Client: The target is a luciferase domain-containing protein from Streptomycetaceae.

Target sequence: MASARRAMEDLMTWPGLSAAPARCGTGTAVLADGAEIVHFHSERQADLYLGRPAIERLHEELGHSTALRLLPGSGWVTVVLGGDRDADLLITLASVALRAQTHRAAGGGAGECNLGRISIIHTGHVA

Starting minibinder: MKKEELIEKFASKMFKFFQERYKDKDDPKFVKQLSSLTKKFKTYLLNFAADFSDKEFDKFIKNVFK

This is the structural model for those sequences.
């Protein structure tokens, strides 16, 4: 069973979470009360929104995992979903994202996800 | 604090987070759903915490809830 599919199925059992096409145009988003907190881009890769303050507070602890990729200036953490433990990591950090979500509503959107940032660079001439 | 105690603390905060957002604390179906979620979530926390010492995990929990 693909790790992204299992993580998505588990998250859909949480109160207040829903699914929609990801705003970045690639894959499926998990929304908490209408705000995107996860983008599942493929079976093996997701972006998780923690916000810059949470990433800064947790920077050392996030570095314990080789499955996590941090992009400078981003409020998103990329999670490489190679196995069941990586899905558990994503689900654990989604609980952190829910708390960050309650502080985000006044500050506006999450910004571009990590994949979206790369895609914008390559699509600068969209008519 | 020991990782087991920290896991219980984190799971309790998640339980309360969902209760506060949905306010129907007496609905048996909701309470059962939330109890099941909390039990499963402790398993995820245990697996996550395996990569941390007690001290490192204590720091993680404190920084999450700052």
């Amino acid at each position: 069973m693909a790790s992204a599919r299992r993580a998505m199925e588990d998250l859909m059992t949480w109160p207040g979470l829903s699914a929609a096409p990801a705003r970045c145009g690639t894959g499926t988003a998990v929304l908490a009360d209408g705000a995107e907190i996860v983008h599942f881009h493929s079976e093996r890769q997701a972006d998780l929104y923690l916000g810059r303050p949470a990433i800064e507070r947790l920077h050392e602890e996030l570095g314990h995992s080789t499955a996590l990729r941090l992009l400078p200036g981003s409020g998103w953490v990329t999670v490489v979903l190679g196995g069941d433990r990586d899905a558990d990591l994503l689900i654990t950090l989604a609980s952190v994202a829910l708390r960050a979500q309650t502080h985000r509503a006044a500050g506006g959107g999450a910004g571009e996800c990590n994949l979206g940032r790369i895609s914008i660079i390559h699509t600068g001439h969209v008519a | 604090m020991k990782k087991e105690e920290l896991i219980e603390k984190f799971a309790s905060k998640m339980f309360k987070f969902f209760q506060e957002r949905y306010k129907d604390k007496d609905d048996p179906k909701f309470v059962k759903q939330l109890s099941s979620l909390t039990k499963k979530f402790k398993t995820y926390l245990l697996n996550f915490a395996a990569d941390f010492s007690d001290k490192e995990f204590d720091k993680f929990i404190k920084n999450v809830f700052k």

Consultant: All structures and binding effects here come from computation, not measurement.

Client: Briefly, what does Y44Q do to binding?

Consultant: It is predicted to improve it. In the binder's second helix, glutamine keeps tyrosine's hydrogen bond to target Asp10 and its contacts with target Asp88 and Ile91. Binder Phe41, Leu45 and Asn47 gain contacts with target Ile91, Thr92 and Asp88, respectively, so the slimmer side chain may let the helix settle closer. This becomes the incumbent.

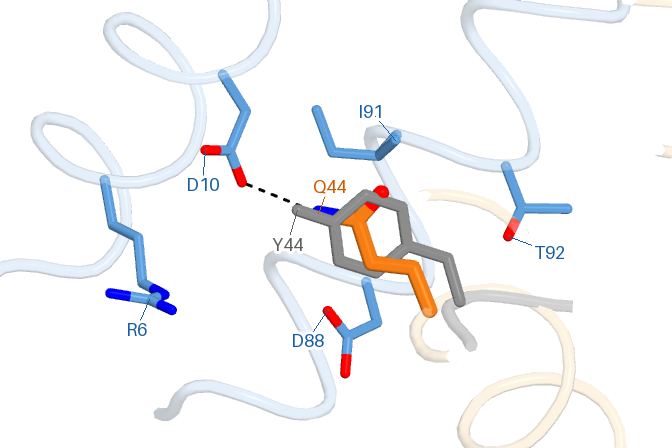
Y44Q, with the old side chain gray, the new one orange, and target residues including Asp10, Asp88 and Ile91 blue. These views use one predicted model apiece and draw its polar contacts as dashes; the description keeps to bonds found in a majority of the models.

Client: Would F10L bind better or worse than the incumbent?

Consultant: Far worse, by prediction. Binder Phe10, in the first helix, only grazes target Ser95 and Val96, and leucine makes no lasting contact. Binder Asn47 also loses its backbone hydrogen bond to target Arg85. These small changes hardly explain the drop; perhaps the ring supports the binder's own core.

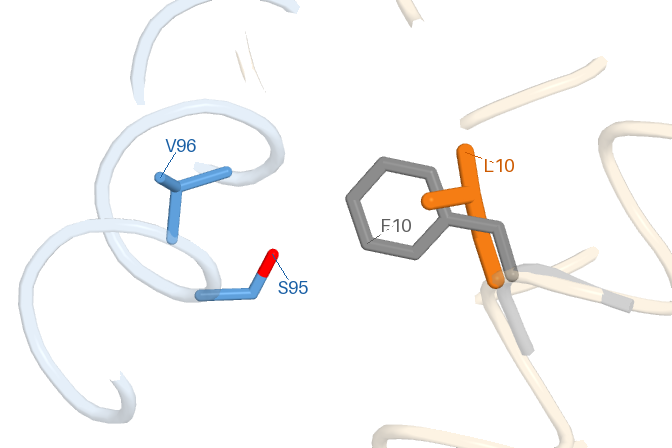
F10L beside target Ser95 and Val96.

Client: Does K40H/D51S make this a weaker binder?

Consultant: Yes, much weaker in the prediction, with no reliable bound arrangement. In the incumbent's second helix, Lys40 and Asp51 form salt bridges with target Asp10 and Arg85. Both replacements are largely uncharged, but this round cannot separate their effects.

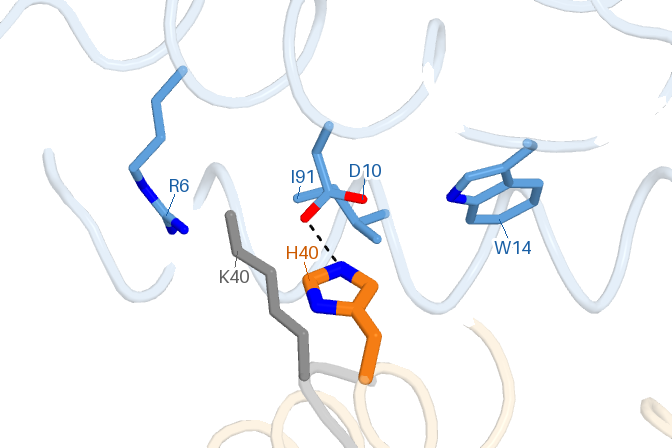
K40H beside target Arg6, Asp10 and Trp14.

Client: Is binding lower or higher after K40R?

Consultant: Neither; predicted binding is essentially the same. Arginine keeps the salt bridge to target Asp10 and adds a hydrogen bond to target Thr13, while binder Asn47 loses its bond to target Arg85. Either positive side chain seems to serve, and the incumbent stays.

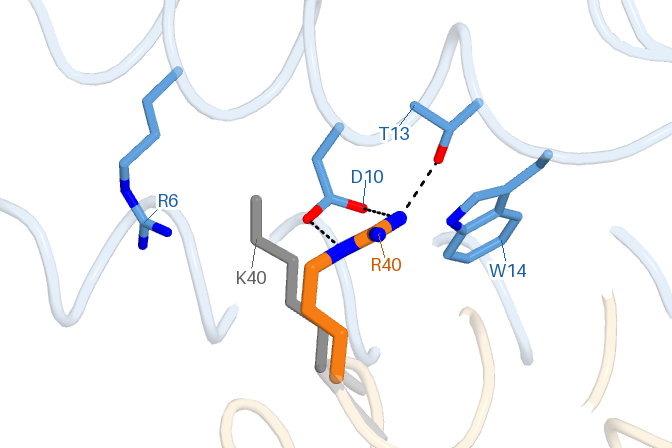
K40R beside target Asp10 and Thr13.

Client: Is F52L favourable or unfavourable for binding?

Consultant: Strongly unfavourable, as modelled. Binder Phe52, in the loop before the third helix, rests against target Glu61 and His64, whereas the leucine variant cannot be placed with confidence. A flat ring probably fits that surface better than a branched chain.

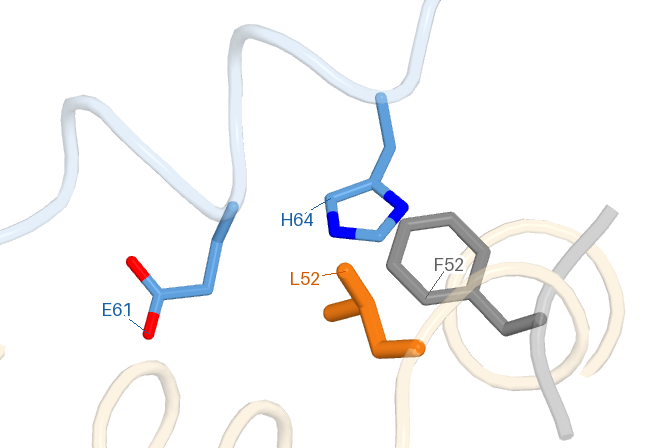
F52L beside target Glu61 and His64.

Client: Would you expect N47M/F48Y to help the binder engage?

Consultant: No, I would expect it to hinder engagement severely. Binder Asn47 hydrogen-bonds to target Arg85 and Asp88, and binder Phe48 covers target Leu89 and Thr92; the variant finds no convincing placement. Losing the polar amide or pushing a hydroxyl into a greasy patch could each be responsible.

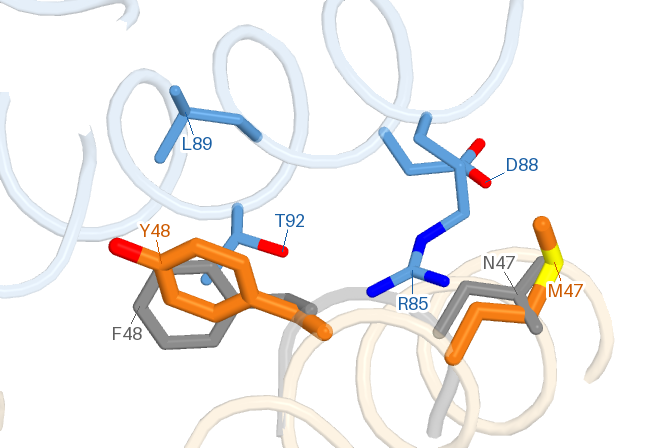
N47M/F48Y, laid onto the earlier design's pose, beside target Arg85, Asp88, Leu89 and Thr92.

Client: How about Y22L/F65W and binding?

Consultant: It is predicted to impair it greatly. In the binder's first helix, Leu22 still touches target Pro15 but loses tyrosine's hydrogen bonds to the backbone of Pro15 and Gly16. In the third, Trp65 keeps the contact with target Arg99 and adds a backbone hydrogen bond. Binder Met14 and Phe30 also lose touch with target Trp14 and Pro15. Neither substitution can be singled out.

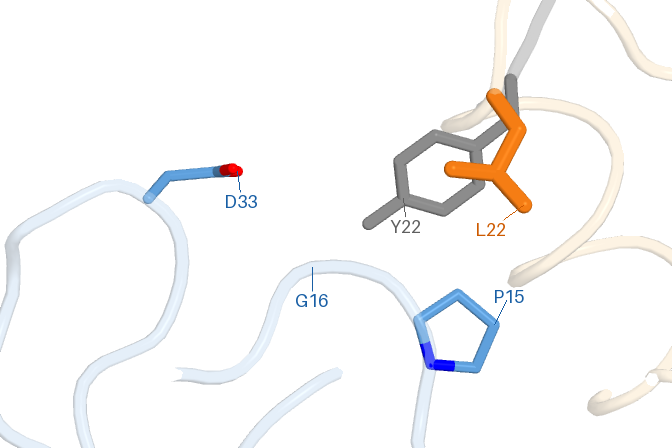
Y22L beside target Pro15, Gly16 and Asp33.

Client: Would Y22H bind better or worse than the incumbent?

Consultant: Neither; it is computed to be about the same, so the incumbent stays. Histidine merely brushes target Pro15 and gives up the hydrogen bonds to that loop, which suggests they contribute little.

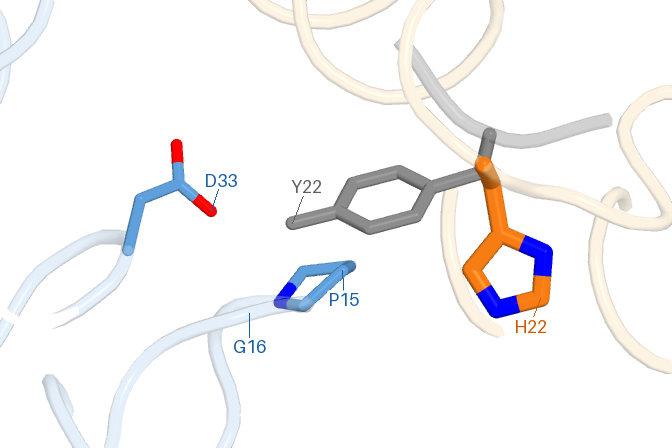
Y22H beside target Pro15, Gly16 and Asp33.

Client: I wonder whether K40R/F41I weakens binding.

Consultant: Yes, the prediction is weaker. Binder Arg40 again pairs with target Asp10, but where Phe41 reaches target Trp14, Ile91 and Ser95, isoleucine only skims Ser95. Since K40R alone is neutral, F41I is the likely cause, presumably being too short to span this largely hydrophobic patch.

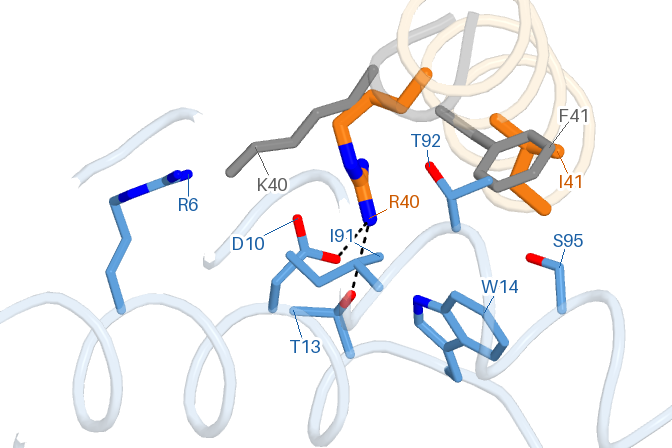
K40R/F41I beside target Asp10, Trp14, Ile91 and Ser95.

Client: Is binding lower or higher after Y22A/F41M?

Consultant: Lower, as computed. Binder Ala22 lets go of the target loop, and Met41 retains target Trp14 and Ser95 but misses Ile91. Binder Gln44 also loses its hydrogen bond to target Asp10. Poorer filling at position 41 is plausible, though the substitutions are not separated.

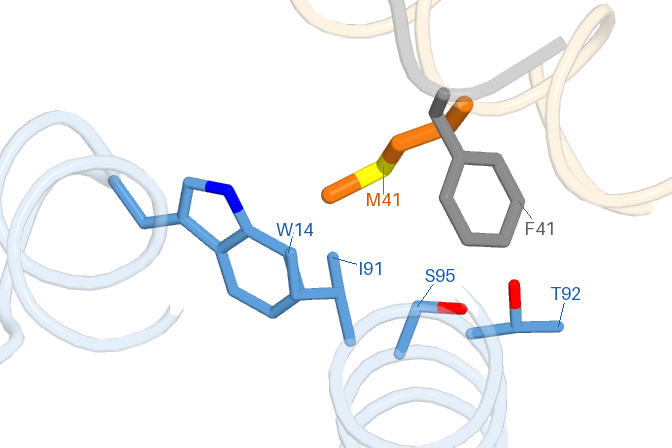
F41M beside target Trp14, Ile91 and Ser95.

Client: Tell me whether L37I/K66A is favourable or unfavourable.

Consultant: Favourable, by prediction. In the binder's second helix, Ile37 lies against target Trp14 just as leucine does. At the binder's tail, alanine gives up most of lysine's contact with target Arg57. The contacts do not explain the gain; a better fit at Trp14 or less repulsion from Arg57 might. Both substitutions join Y44Q in the new incumbent.

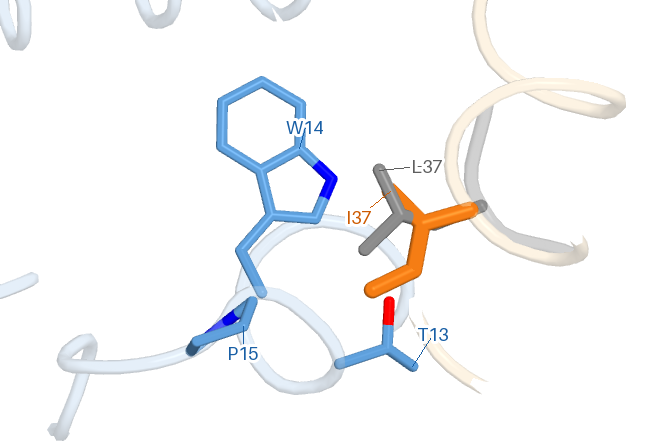
L37I beside target Thr13, Trp14 and Pro15.

Client: Would you expect N47A to help engagement?

Consultant: No, it is expected to hinder it. Alanine still touches target Asp88, but the hydrogen bond to that residue disappears, along with the backbone bond to target Arg85. The acidic side chain seems to want a hydrogen-bond donor opposite it.

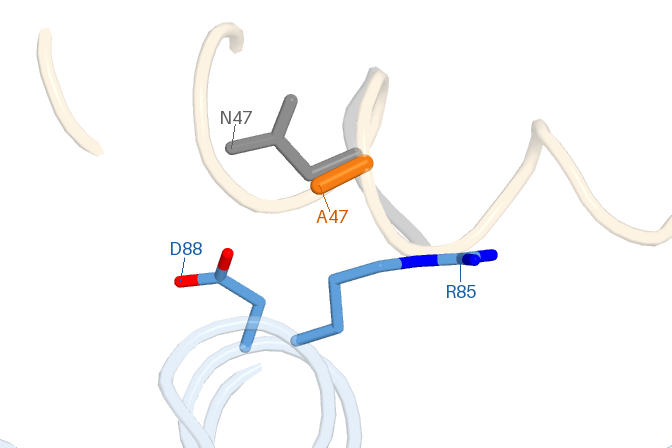
N47A beside target Arg85 and Asp88.

Client: In brief, what does Y22N/D51S do?

Consultant: It has no appreciable predicted effect, so the incumbent stays. Binder Asn22 scarcely reaches target Pro15 and lacks the hydrogen bond that Tyr22 now makes to target Asp33. Binder Asp51 only grazes target Arg85 in this incumbent, and serine is similarly peripheral. That hints that K40H is the costly half of K40H/D51S, though the backgrounds differ.

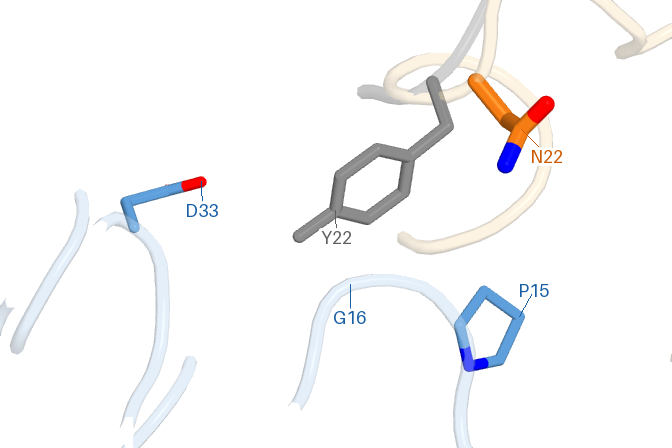
Y22N beside target Pro15, Gly16 and Asp33.

Client: Would N47A/D51S bind better or worse than the incumbent?

Consultant: Worse, as modelled. Binder Ser51 gains a backbone hydrogen bond to target His64, but Ala47 again forfeits the bonds to target Arg85 and Asp88. N47A is unfavourable alone, so it probably accounts for this round too.

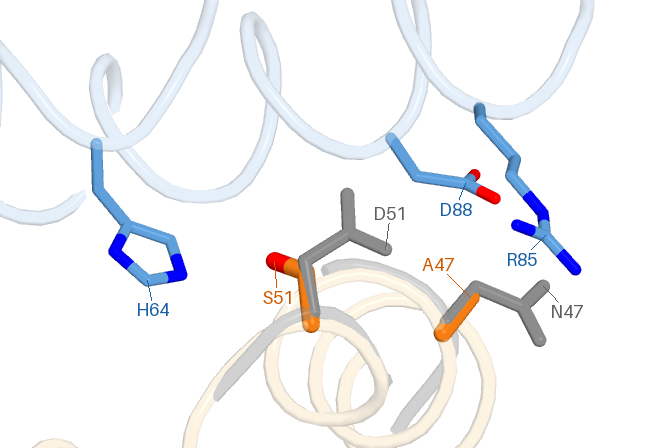
N47A/D51S beside target His64, Arg85 and Asp88.

Client: Might L46P make this a weaker binder?

Consultant: Yes, it is predicted to be far weaker. Binder Leu46 has no persistent contact with the target, yet the proline variant has no dependable binding mode. Proline lacks the backbone hydrogen that helices rely on, so it likely distorts the second helix, which carries much of the interface.

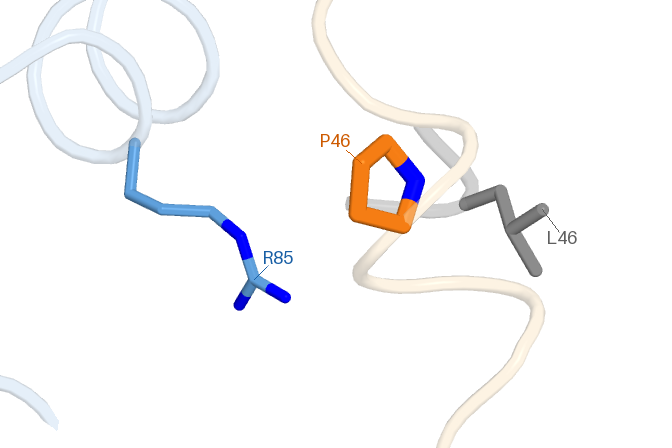
L46P, laid onto the earlier design's pose, near target Arg85.

Client: Is binding lower or higher after F48L?

Consultant: Lower, in the prediction. Leucine still meets target Leu89 and Thr92, and binder Phe60 now touches them too. However, binder Asn47 loses its hold on target Asp88, and binder Phe41 loses target Ser95. The larger ring may keep the second helix seated.

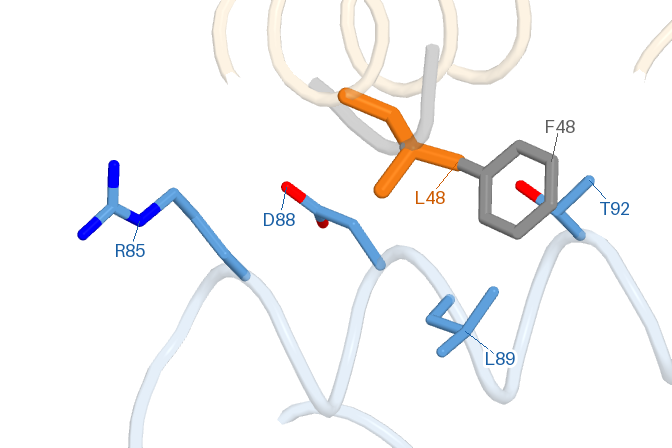
F48L beside target Asp88, Leu89 and Thr92.

Client: Is L45M/F52L favourable or unfavourable?

Consultant: Unfavourable, as computed. Binder Met45 keeps leucine's contact with target Thr92, while Leu52 loses the ring's contacts with target Glu61 and His64. That agrees with the earlier F52L round, although the contacts do not show why the penalty is milder here.

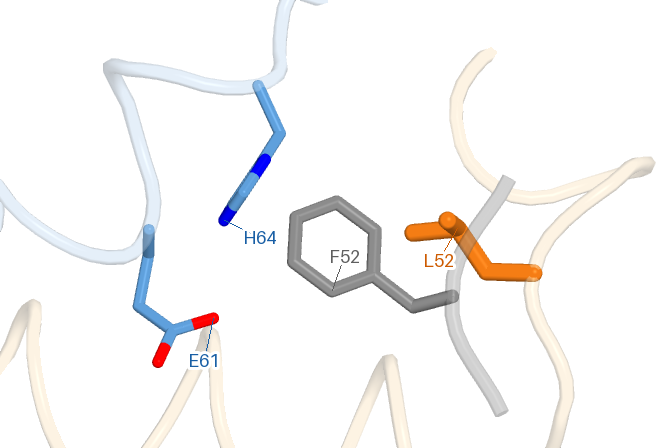
F52L with target Glu61 and His64.

Client: Would you expect Y22S/K40A to help engagement?

Consultant: No, it is expected to hinder it badly. The incumbent's Tyr22 meets target Pro15, Gly16 and Asp33, and its Lys40 pairs with target Asp10; the variant's position on the target is uncertain. Since binder position 22 tolerates histidine and asparagine, the lost charge is the likelier cause, though K40A is not isolated.

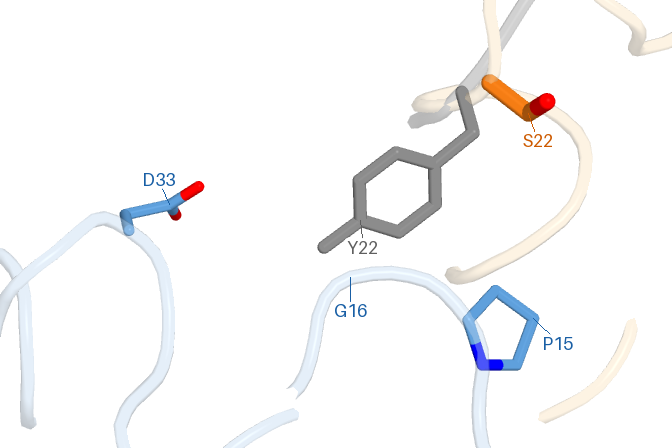
Y22S beside target Pro15, Gly16 and Asp33.

Client: Which design comes out best overall?

Consultant: The one carrying L37I/Y44Q/K66A, which is predicted to bind far better than the start, with a confidently modelled interface.

Final sequence: MKKEELIEKFASKMFKFFQERYKDKDDPKFVKQLSSITKKFKTQLLNFAADFSDKEFDKFIKNVFA

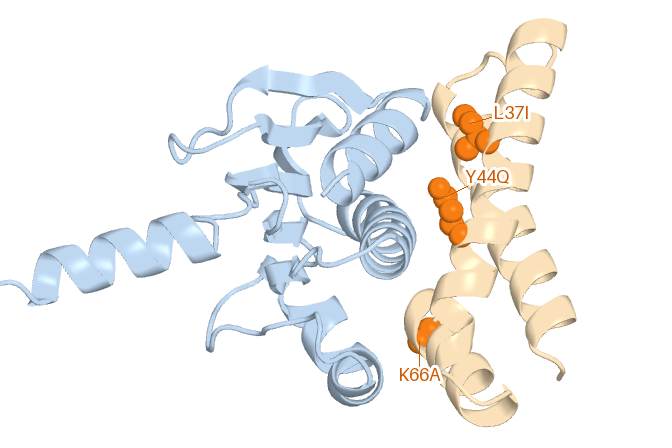
The final complex, with the target pale blue, the binder pale orange and the L37I/Y44Q/K66A side chains as orange spheres.

Client: What does this target want from a binder?

Consultant: The predictions favour an unbroken second helix with a hydrophobic face and polar edges. Binder Phe41 spans target Trp14, Ile91 and Ser95, binder Phe48 covers target Leu89 and Thr92, and Phe52 in the following loop meets target Glu61 and His64. Phenylalanine fares best at all three. At the edges, target Asp10 favours lysine or arginine at binder position 40, glutamine does better than tyrosine at 44, and target Asp88 favours the hydrogen-bonding asparagine at 47.

Binder Ile37 and Ala66 are favoured as a pair, while positions 22 and 51 accept some polar replacements. Binder Phe17, Phe18, Phe60 and Asn63 also line the interface, but their preferences are untested. The predictions argue against removing the positive charge at binder position 40, trading Phe10, Phe41, Phe48 or Phe52 for aliphatic side chains, stripping the amide from Asn47, or putting proline in the second helix, even away from the target.